# Editing a nanobody against the molybdopterin synthase sulfur carrier subunit, one step at a time

The target is the molybdopterin synthase sulfur carrier subunit from Dictyostelia, and the binder is a nanobody (VHH).

Target sequence: MSTTDTTTDKPNTIEIKCLLFAKVKEMILGEHSKDDSVIVNLPANKCTTHQLISELKLKYPNISNLLDVCMVAVNLEYIDRSNDLEIKKRDEVAIIPPVSGG

Starting nanobody: EVQLQESGGGLVQAGGSLRLSCAASGRIDKSYIMGWFRQAPGKEREFVAEIFLLGDPTYYADSVKGRFTISRDNAKNTVYLQMNSLKPEDTAVYYCAAKRFFGGEYTYWGQGTQVTVSS

Computed backbone of the complex, before any changes:
């Protein structure tokens, strides 16, 4: 890729694979999607759980309120959403709504 | 490997109740999700309910919300489906299933148990 897009000054990003369930999956990927995850690019200097939620809200504003009530799991452990925790590139992150959308 | 065995199916009158059990054996732990599916004659298999072995939450198909309850007994590695207010349209073979939390689709399946609801 050419360097003409001014990338020399951009912060590095980290791709975080984010597993989606139930209504969140349905609204982001569609009811019949075979996929269960999305890739979210986070700034390497702010690769955190709060930044992840912020990026999801920016990209999918119609589910912003739903995202506020979701649980988040990192590496099979539910986290306290009030804490802003570092996410590493290979971490497995899941967004888990509290109510089924069937 | 994970092995699943359903039990508790049978014939019941409409309005009645039935409890299905799914005993899981093998290498099953909190990294799994377990669920129930059903298949009526001539129809595709459909999702009924699922429960995270990690803990909370449970999810249900709209057609069974309020009538069915999925639960588990960690000590026995057993998942239950309590089916209340049964309707003839609930008649189906019910399958227990399991998948890895990050594994995409359900890959482990039981043999199925027949539930027949008479009007």
């Amino acid at each position: 890729m050419s360097t003409t897009d001014t990338t020399t000054d951009k912060p590095n990003t980290i791709e975080i694979k984010c597993l989606l369930f139930a209504k969140v999956k349905e609204m982001i990927l569609g009811e019949h999607s075979k996929d269960d995850s999305v890739i979210v690019n986070l700034p390497a200097n702010k690769c955190t759980t709060h930044q992840l939620i912020s990026e999801l809200k920016l990209k999918y504003p119609n589910i912003s309120n739903l995202l506020d009530v979701c649980m988040v799991a990192v590496n099979l452990e539910y986290i306290d959403r009030s804490n802003d925790l570092e996410i590493k590139k290979r971490d497995e992150v899941a967004i888990i709504p509290p109510v089924s959308g069937g | 490997e994970v092995q699943l065995q359903e039990s508790g199916g049978g014939l019941v009158q409409a309005g009645g109740s039935l409890r299905l059990s799914c005993a899981a054996s093998g290498r099953i732990d909190k990294s799994y999700i377990m669920g129930w599916f059903r298949q009526a004659p001539g129809k595709e298999r459909e999702f009924v309910a699922e429960i995270f072995l990690l803990g909370d939450p449970t999810y249900y198909a709209d057609s069974v919300k309020g009538r069915f309850t999925i639960s588990r007994d960690n000590a026995k590695n057993t998942v239950y489906l309590q089916m209340n207010s049964l309707k003839p349209e609930d008649t189906a073979v019910y399958y227990c299933a399991a998948k890895r939390f990050f594994g995409g689709e359900y890959t482990y399946w039981g043999q199925g148990t027949q539930v027949t609801v008479s009007s």

Nothing here was measured in a lab: the structures and the effects on binding are all computational predictions. Residues are numbered sequentially along each chain as shown, not by an antibody scheme.

## 1. F52I/D56E

Both edits sit in CDR2 of the nanobody: F52 becomes isoleucine and D56 becomes glutamate. The pair outperforms the starting design in silico, so I52 and E56 carry forward into the working design.

F52 packed against the target's F21 and I96; I52 keeps only F21. Position 56 has no steady target contact before or after. Nearby, the backbone of L54 gains an H-bond to the target's Y78, while P57 loses its packing on M71 and I96, and Y60 loses a backbone H-bond to S100. The contacts lost outnumber those gained, so they don't explain the gain, and the two edits can't be separated.

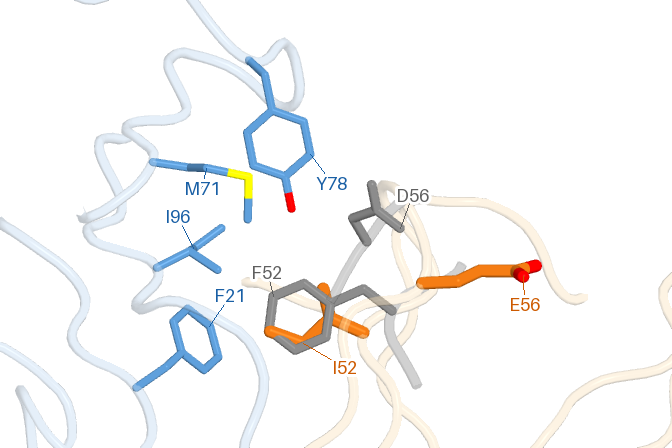
Close-up of F52I/D56E, with the old side chains in gray, the new ones in orange and the target's F21, M71, Y78 and I96 in blue. Each close-up shows one of several predicted models, with close polar atoms joined by dashes; some don't hold up in repeat predictions, and the text doesn't count them.

## 2. P57W/Y59W

Two more CDR2 positions change, each to tryptophan. In silico the double edit underperforms the working design by a wide margin, and it is dropped.

P57 made only light contact with the target before. W57 packs on I96, P97 and V99, so this position actually gains contact. Y59 loses more: the tyrosine packed on A22 and P97, and its side chain H-bonded to the backbone of P97, whereas W59 keeps only A22. The binder's F101 also lets go of I96. A likely reason is that tryptophan's bulk disturbs a surface that was already well filled, though the pair doesn't show which one does the harm.

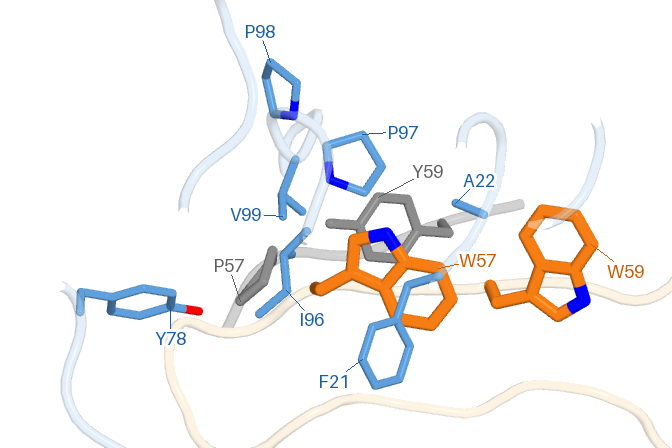
Close-up of P57W/Y59W, with the target's F21, A22, Y78, I96, P97, P98 and V99 drawn.

## 3. F101L/F102L

Here the two neighboring phenylalanines of CDR3 both become leucine. The result underperforms the working design in silico, clearly but not drastically, and the phenylalanines stay.

F101 packed on five target residues: L19, F21, L76, A94 and I96. L101 holds on to F21 and L76 only. L102, by contrast, keeps all the contacts of F102, on L19, L76 and E92. Y60 regains its backbone H-bond to S100, but the binder's K99 now sits close to the target's K25, which has the same charge. Leucine is smaller than phenylalanine and not aromatic, so it probably covers less of this greasy patch, though the edits came together and neither can be blamed alone.

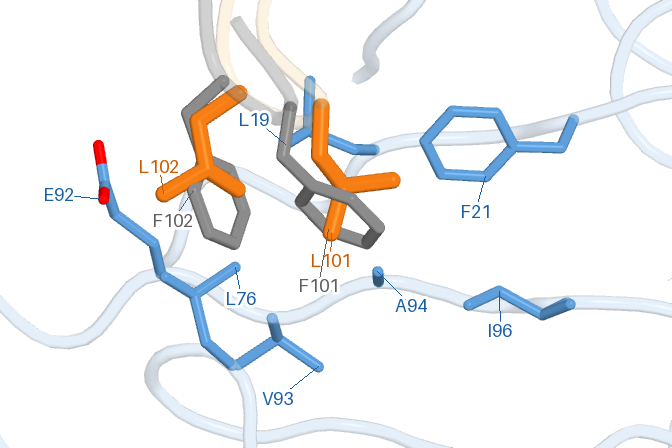
Close-up of F101L/F102L, with the target's L19, F21, L76, E92, V93, A94 and I96 drawn.

## 4. L54P

L54, in CDR2, becomes proline. This one underperforms in silico by a large margin, and leucine stays.

In the working design, L54 packs its side chain on the target's L76 and Y78 while its backbone H-bonds to Y78. With P54 the model no longer gives a placement that can be trusted, so there are no new contacts to compare. Proline is rigid and has no backbone N–H, which may be hard to accommodate at a position that uses both its side chain and its backbone.

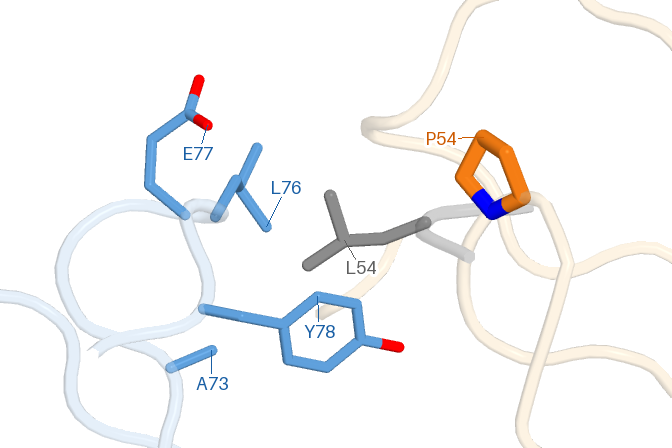
Close-up of L54P, with the target's A73, L76, E77 and Y78 drawn.

## 5. I52Y

I52, which arrived in step 1, becomes tyrosine. The edit falls far short of the working design in silico and isn't kept.

I52 packs on the target's F21. For Y52 the predicted placement is too uncertain to read contacts from. Size alone is a poor explanation, because the starting design carried a phenylalanine here, which is nearly as large. What tyrosine adds is a polar hydroxyl, and that may be unwelcome beside a greasy residue like F21.

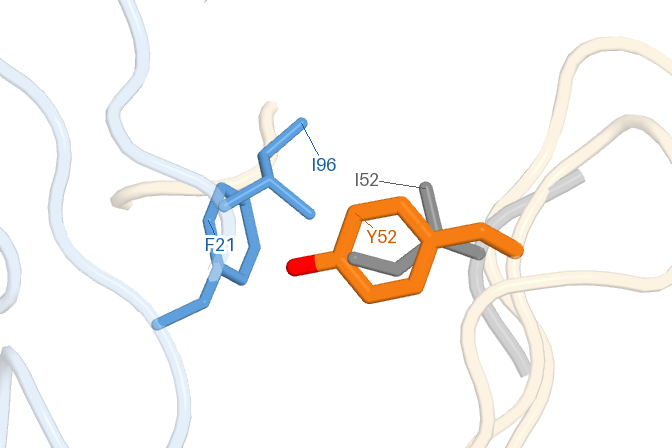
Close-up of I52Y, with the variant laid onto the earlier design's pose and the target's F21 and I96 drawn.

## 6. L54W

Back to position 54, now with tryptophan, the largest side chain available. It underperforms heavily in silico, and L54 remains.

The leucine's packing on L76 and Y78 and its backbone H-bond to Y78 have no dependable replacement, since the model is unsure where W54 goes. Tryptophan is greasy too, so the likelier problem is its size.

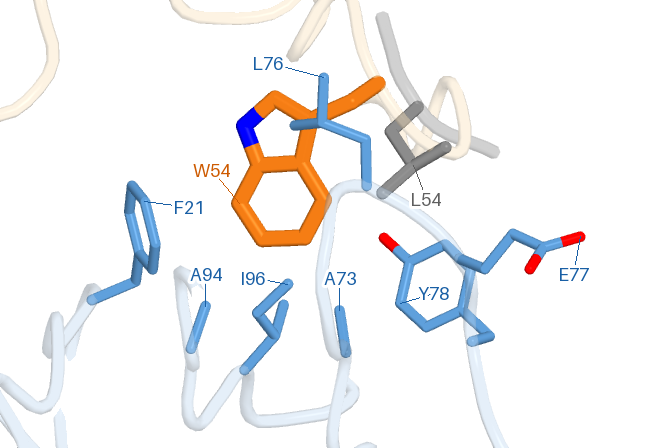
Close-up of L54W, with the target's F21, A73, L76, E77, Y78, A94 and I96 drawn.

## 7. E50D

E50 lies at the start of CDR2, and aspartate keeps its negative charge on a side chain one carbon shorter. In silico the edit underperforms the working design, though not by a large margin, and E50 stays.

E50 has only a slight contact with the target's F21, and D50 has no steady one. P57 picks up packing on M71 at the same time. These changes are too small to account for the drop.

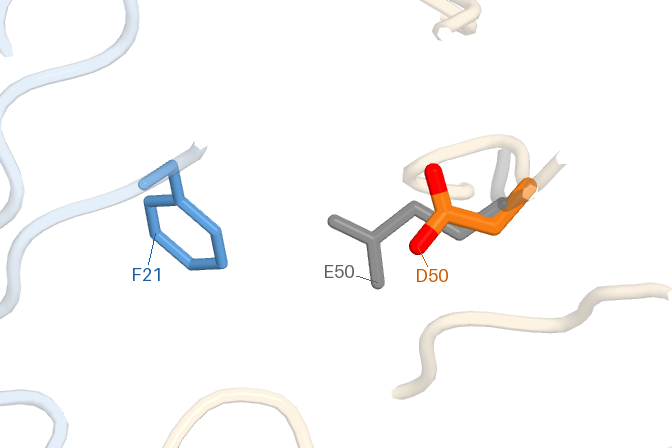
Close-up of E50D, with the target's F21 drawn.

## 8. P57D/F102L

This step pairs a CDR2 edit, proline to aspartate, with a CDR3 edit, phenylalanine to leucine. Together they underperform the working design in silico by a wide margin, and neither is kept.

P57 lightly touches M71, Y78, I96 and V99, while F102 packs on L19, L76 and E92. Neither replacement settles into a position the model is confident about. One plausible reason is the negative charge that D57 brings to a mostly greasy part of the target, but no variant tests P57D alone.

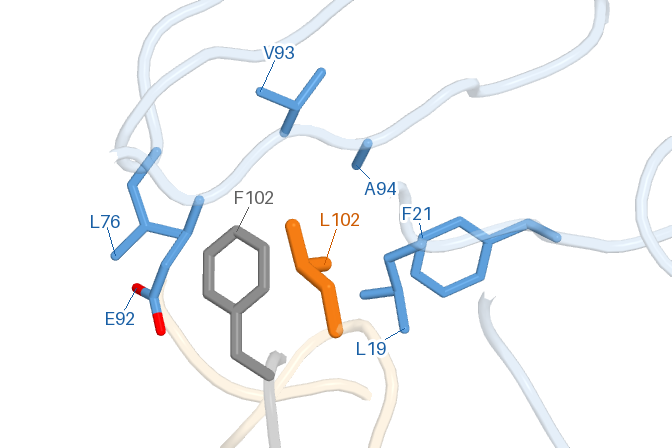
Close-up of F102L from the P57D/F102L pair, with the variant laid onto the earlier design's pose and the target's L19, F21, L76, E92, V93 and A94 drawn.

## 9. Y59K

Y59 in CDR2 becomes lysine, this time with no second edit. The variant lands far below the working design in silico, so the tyrosine stays.

Y59 does two jobs: it packs on A22 and P97, and its side chain H-bonds to the backbone of P97. K59 has no reliable predicted placement. Lysine can still form H-bonds, but it lacks the flat aromatic ring, which is probably what the packing relies on.

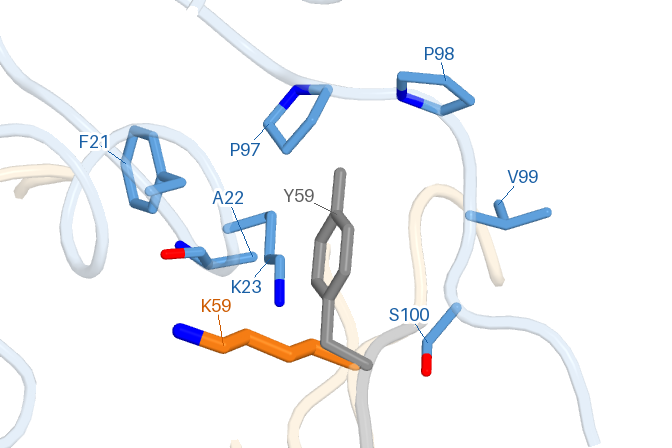
Close-up of Y59K, with the variant laid onto the earlier design's pose and the target's F21, A22, K23, P97, P98, V99 and S100 drawn.

## 10. L54Y

Position 54 again, with tyrosine. It underperforms by a large margin in silico, and the working design is unchanged.

As with tryptophan, the leucine's contacts with L76 and Y78 give way to a side chain the model can't place with confidence. Tyrosine is larger than leucine and also polar at its tip, and either property could be at fault.

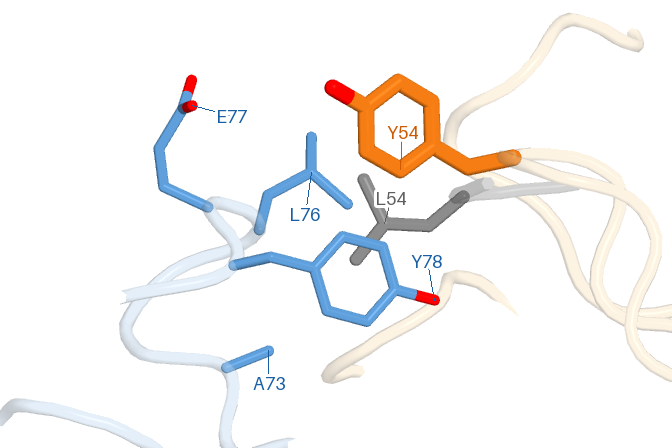
Close-up of L54Y, with the target's A73, L76, E77 and Y78 drawn.

## 11. F101M

F101 in CDR3 becomes methionine, while F102 is left alone. The edit outperforms the working design in silico, and M101 carries forward.

At the position itself, contact shrinks: F101 packed on L19, F21, L76, A94 and I96, while M101 packs on F21 only. The gains are in its neighbors on the binder. S31 now packs on L76, P57 on I96, and F102 on V93. Methionine is greasy but slimmer and more flexible than phenylalanine, which may let the surrounding residues settle closer to the target.

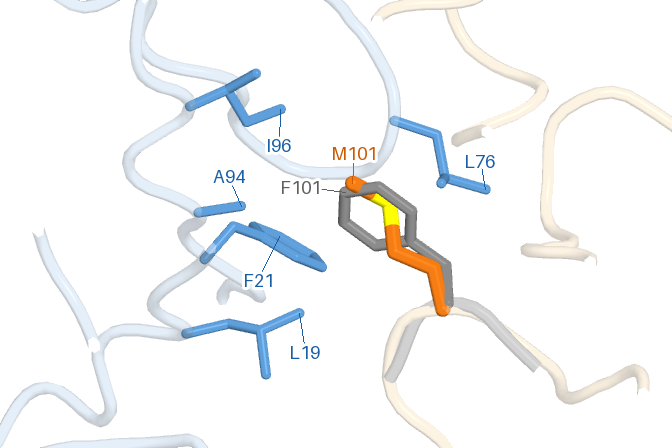
Close-up of F101M, with the target's L19, F21, L76, A94 and I96 drawn.

## 12. L54A

L54 is cut back to alanine. Measured against the new working design, it underperforms in silico by a wide margin.

This is the most informative edit at position 54, because the backbone H-bond to Y78 survives. What disappears is the side-chain packing on L76 and Y78, along with S31's packing on L76. The H-bond is evidently not enough by itself in the model, and the greasy bulk of leucine seems to matter.

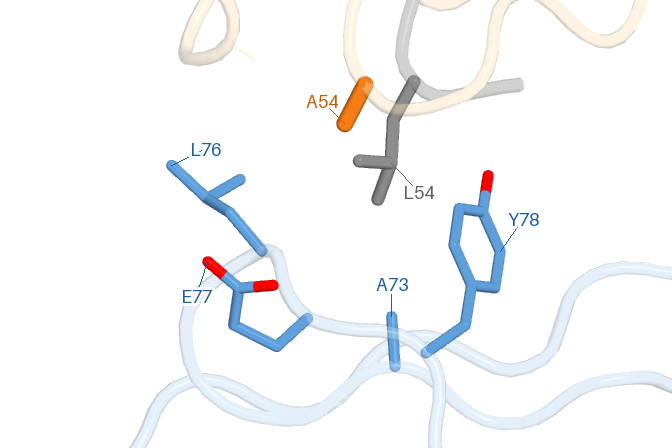
Close-up of L54A, with the target's A73, L76, E77 and Y78 drawn.

## 13. K30H/G55Y

K30 in CDR1 becomes histidine and G55 in CDR2 becomes tyrosine. The pair is well behind the working design in silico and goes no further.

K30 forms a salt bridge with the target's E77, whereas H30 only brushes L76. G55 has slight contact with Y78, and Y55 gains real packing on M71 and Y78. So one side loses a charge pairing while the other gains surface, and the total still drops sharply. Histidine is mostly uncharged at neutral pH, which fits the lost salt bridge, but how much each edit contributes is unknown.

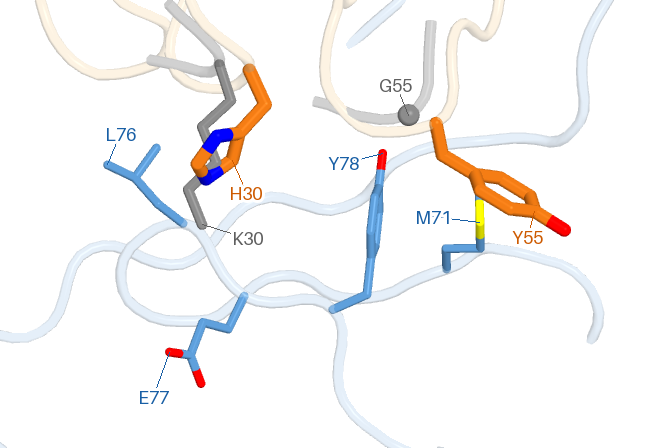
Close-up of K30H/G55Y, with the target's M71, L76, E77 and Y78 drawn.

## 14. I33N/K99R

I33 in CDR1 becomes asparagine, and K99 in CDR3 becomes arginine. In silico this pair also underperforms by a large margin, and both original residues stay.

R99 keeps the salt bridge that K99 makes with the target's D36. I33 packs on F21, but N33 hardly reaches it, and P57 loses its packing on I96. Swapping a greasy side chain for a polar one next to F21 is the likelier cause, though neither edit was tried alone.

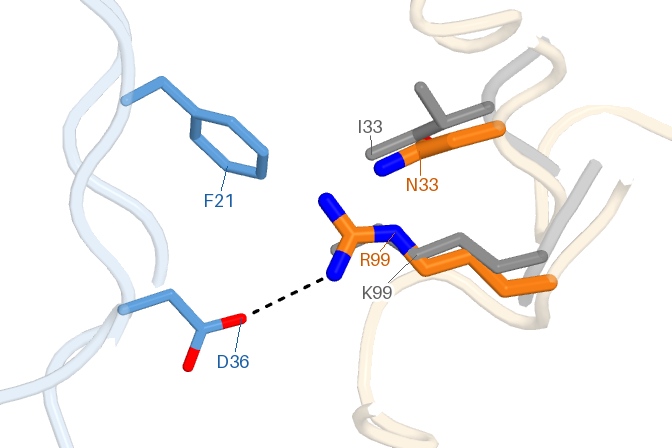
Close-up of I33N/K99R, with the target's F21 and D36 drawn.

## 15. L54N

Asparagine is close to leucine in size but polar. At position 54 it underperforms far behind the working design in silico.

N54 has no steady contact with the target, and S31 loses L76 again. Other CDR2 residues partly compensate: I52 packs on I96, L53 packs on Y78, and the backbone of E56 H-bonds to Y78. Because the two side chains are similar in size, polarity is the probable reason for the drop.

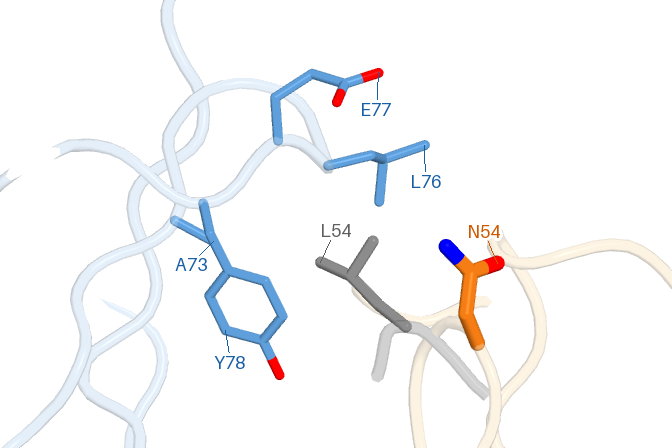
Close-up of L54N, with the target's A73, L76, E77 and Y78 drawn.

## 16. I52Y

This is the same edit as step 5, now tested with M101 in place. The slimmer CDR3 neighbor doesn't rescue it: Y52 again underperforms by a wide margin in silico.

I52 packs on F21, and once more the tyrosine has no trustworthy placement. The hydroxyl next to a greasy surface remains a reasonable suspect.

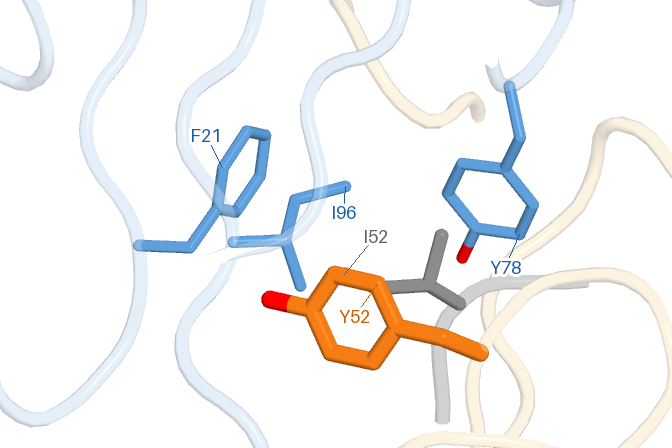
Close-up of I52Y in the M101 background, with the target's F21, Y78 and I96 drawn.

## 17. K30R

K30 in CDR1 becomes arginine, which keeps the positive charge. In silico it performs about the same as the working design, and lysine is retained.

K30's salt bridge with E77 isn't seen with R30, which makes only light contact with L76 and E77. Since the ranking hardly moves, that exact salt bridge may matter less than having a positive charge near E77.

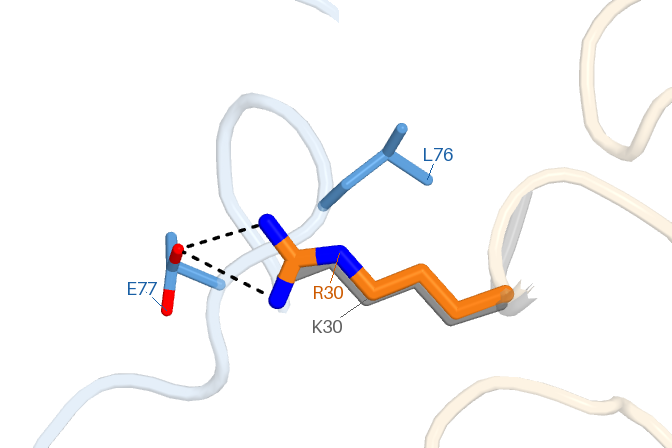
Close-up of K30R, with the target's L76 and E77 drawn.

## 18. S31G/G55F

S31 in CDR1 loses its side chain, and G55 in CDR2 gains a large aromatic one. The combination underperforms the working design by a large margin in silico.

S31 packs on L76, and G31 barely meets it. F55 packs on Y78, where G55 had only slight contact. As in step 13, added contact at position 55 doesn't bring a better prediction. A bulky ring may strain the loop there, but the S31 edit could share the blame.

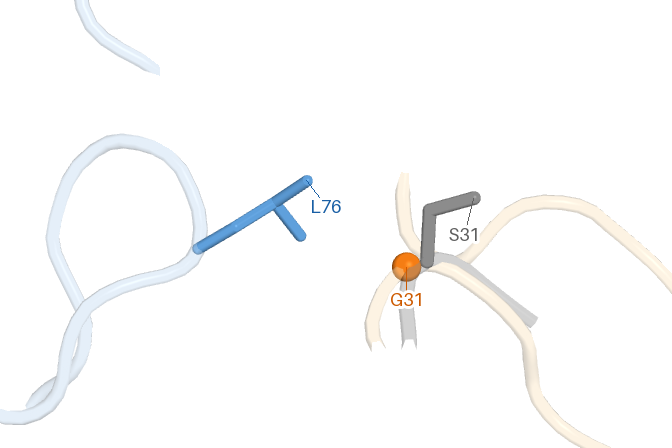
Close-up of S31G from the S31G/G55F pair, with the target's L76 drawn.

## The final design

The best design is the working design from step 11, which differs from the start by F52I, D56E and F101M. It outperforms the starting nanobody by a large margin in silico, and confidence in its predicted interface is moderate.

Final nanobody: EVQLQESGGGLVQAGGSLRLSCAASGRIDKSYIMGWFRQAPGKEREFVAEIILLGEPTYYADSVKGRFTISRDNAKNTVYLQMNSLKPEDTAVYYCAAKRMFGGEYTYWGQGTQVTVSS

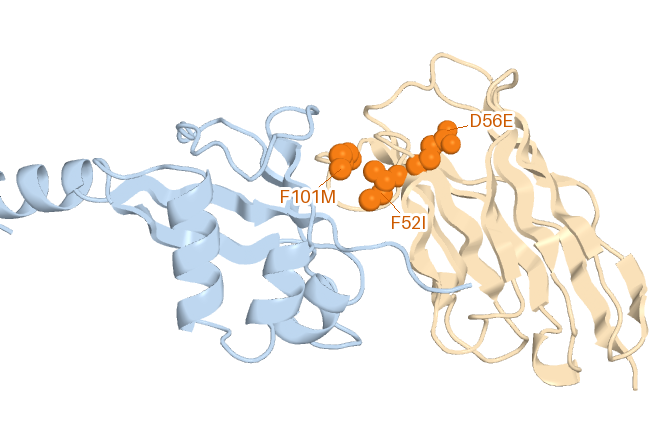
The whole final complex, with the target in pale blue, the binder in pale orange and the side chains that differ from the start as orange spheres.

## What this target wants from a binder

The predictions favor a greasy center with polar contacts around it. On the target, the center is built around F21, L76, Y78 and I96, and the binder meets it with I33, I52, L54, M101 and F102.

Position 54 gives the clearest lesson. Proline, tryptophan, tyrosine, alanine and asparagine all fall far behind leucine, so the predictions favor a mid-sized, greasy, flexible side chain there. Alanine shows that keeping the backbone H-bond to Y78 isn't enough.

Position 52 favors isoleucine over tyrosine in both backgrounds. Its advantage over phenylalanine is less certain, because F52I came together with D56E. At position 101, methionine does better than phenylalanine even with fewer contacts of its own, so counting contacts at a single residue can mislead. Leucine at 101 and 102 was tried only in combinations, and those did worse. I33 is probably best left greasy, though its one replacement also came with a second edit.

Y59 is best kept as tyrosine, which offers both a ring for A22 and P97 and an H-bond to the backbone of P97. Lysine alone fails badly there, and tryptophan does so alongside P57W.

For charge, the predictions favor a positive residue at position 30, near the target's E77, where lysine and arginine are about equal. K99 pairs with D36, and arginine can keep that salt bridge, but its effect on ranking was never isolated. E50 is better left alone, for reasons the contacts don't reveal.

What to avoid, then, is polar replacements in the greasy center and oversized side chains at position 54. Large aromatics at 55 and changes at P57 also look risky, but those were tested only in pairs, so that advice is more tentative.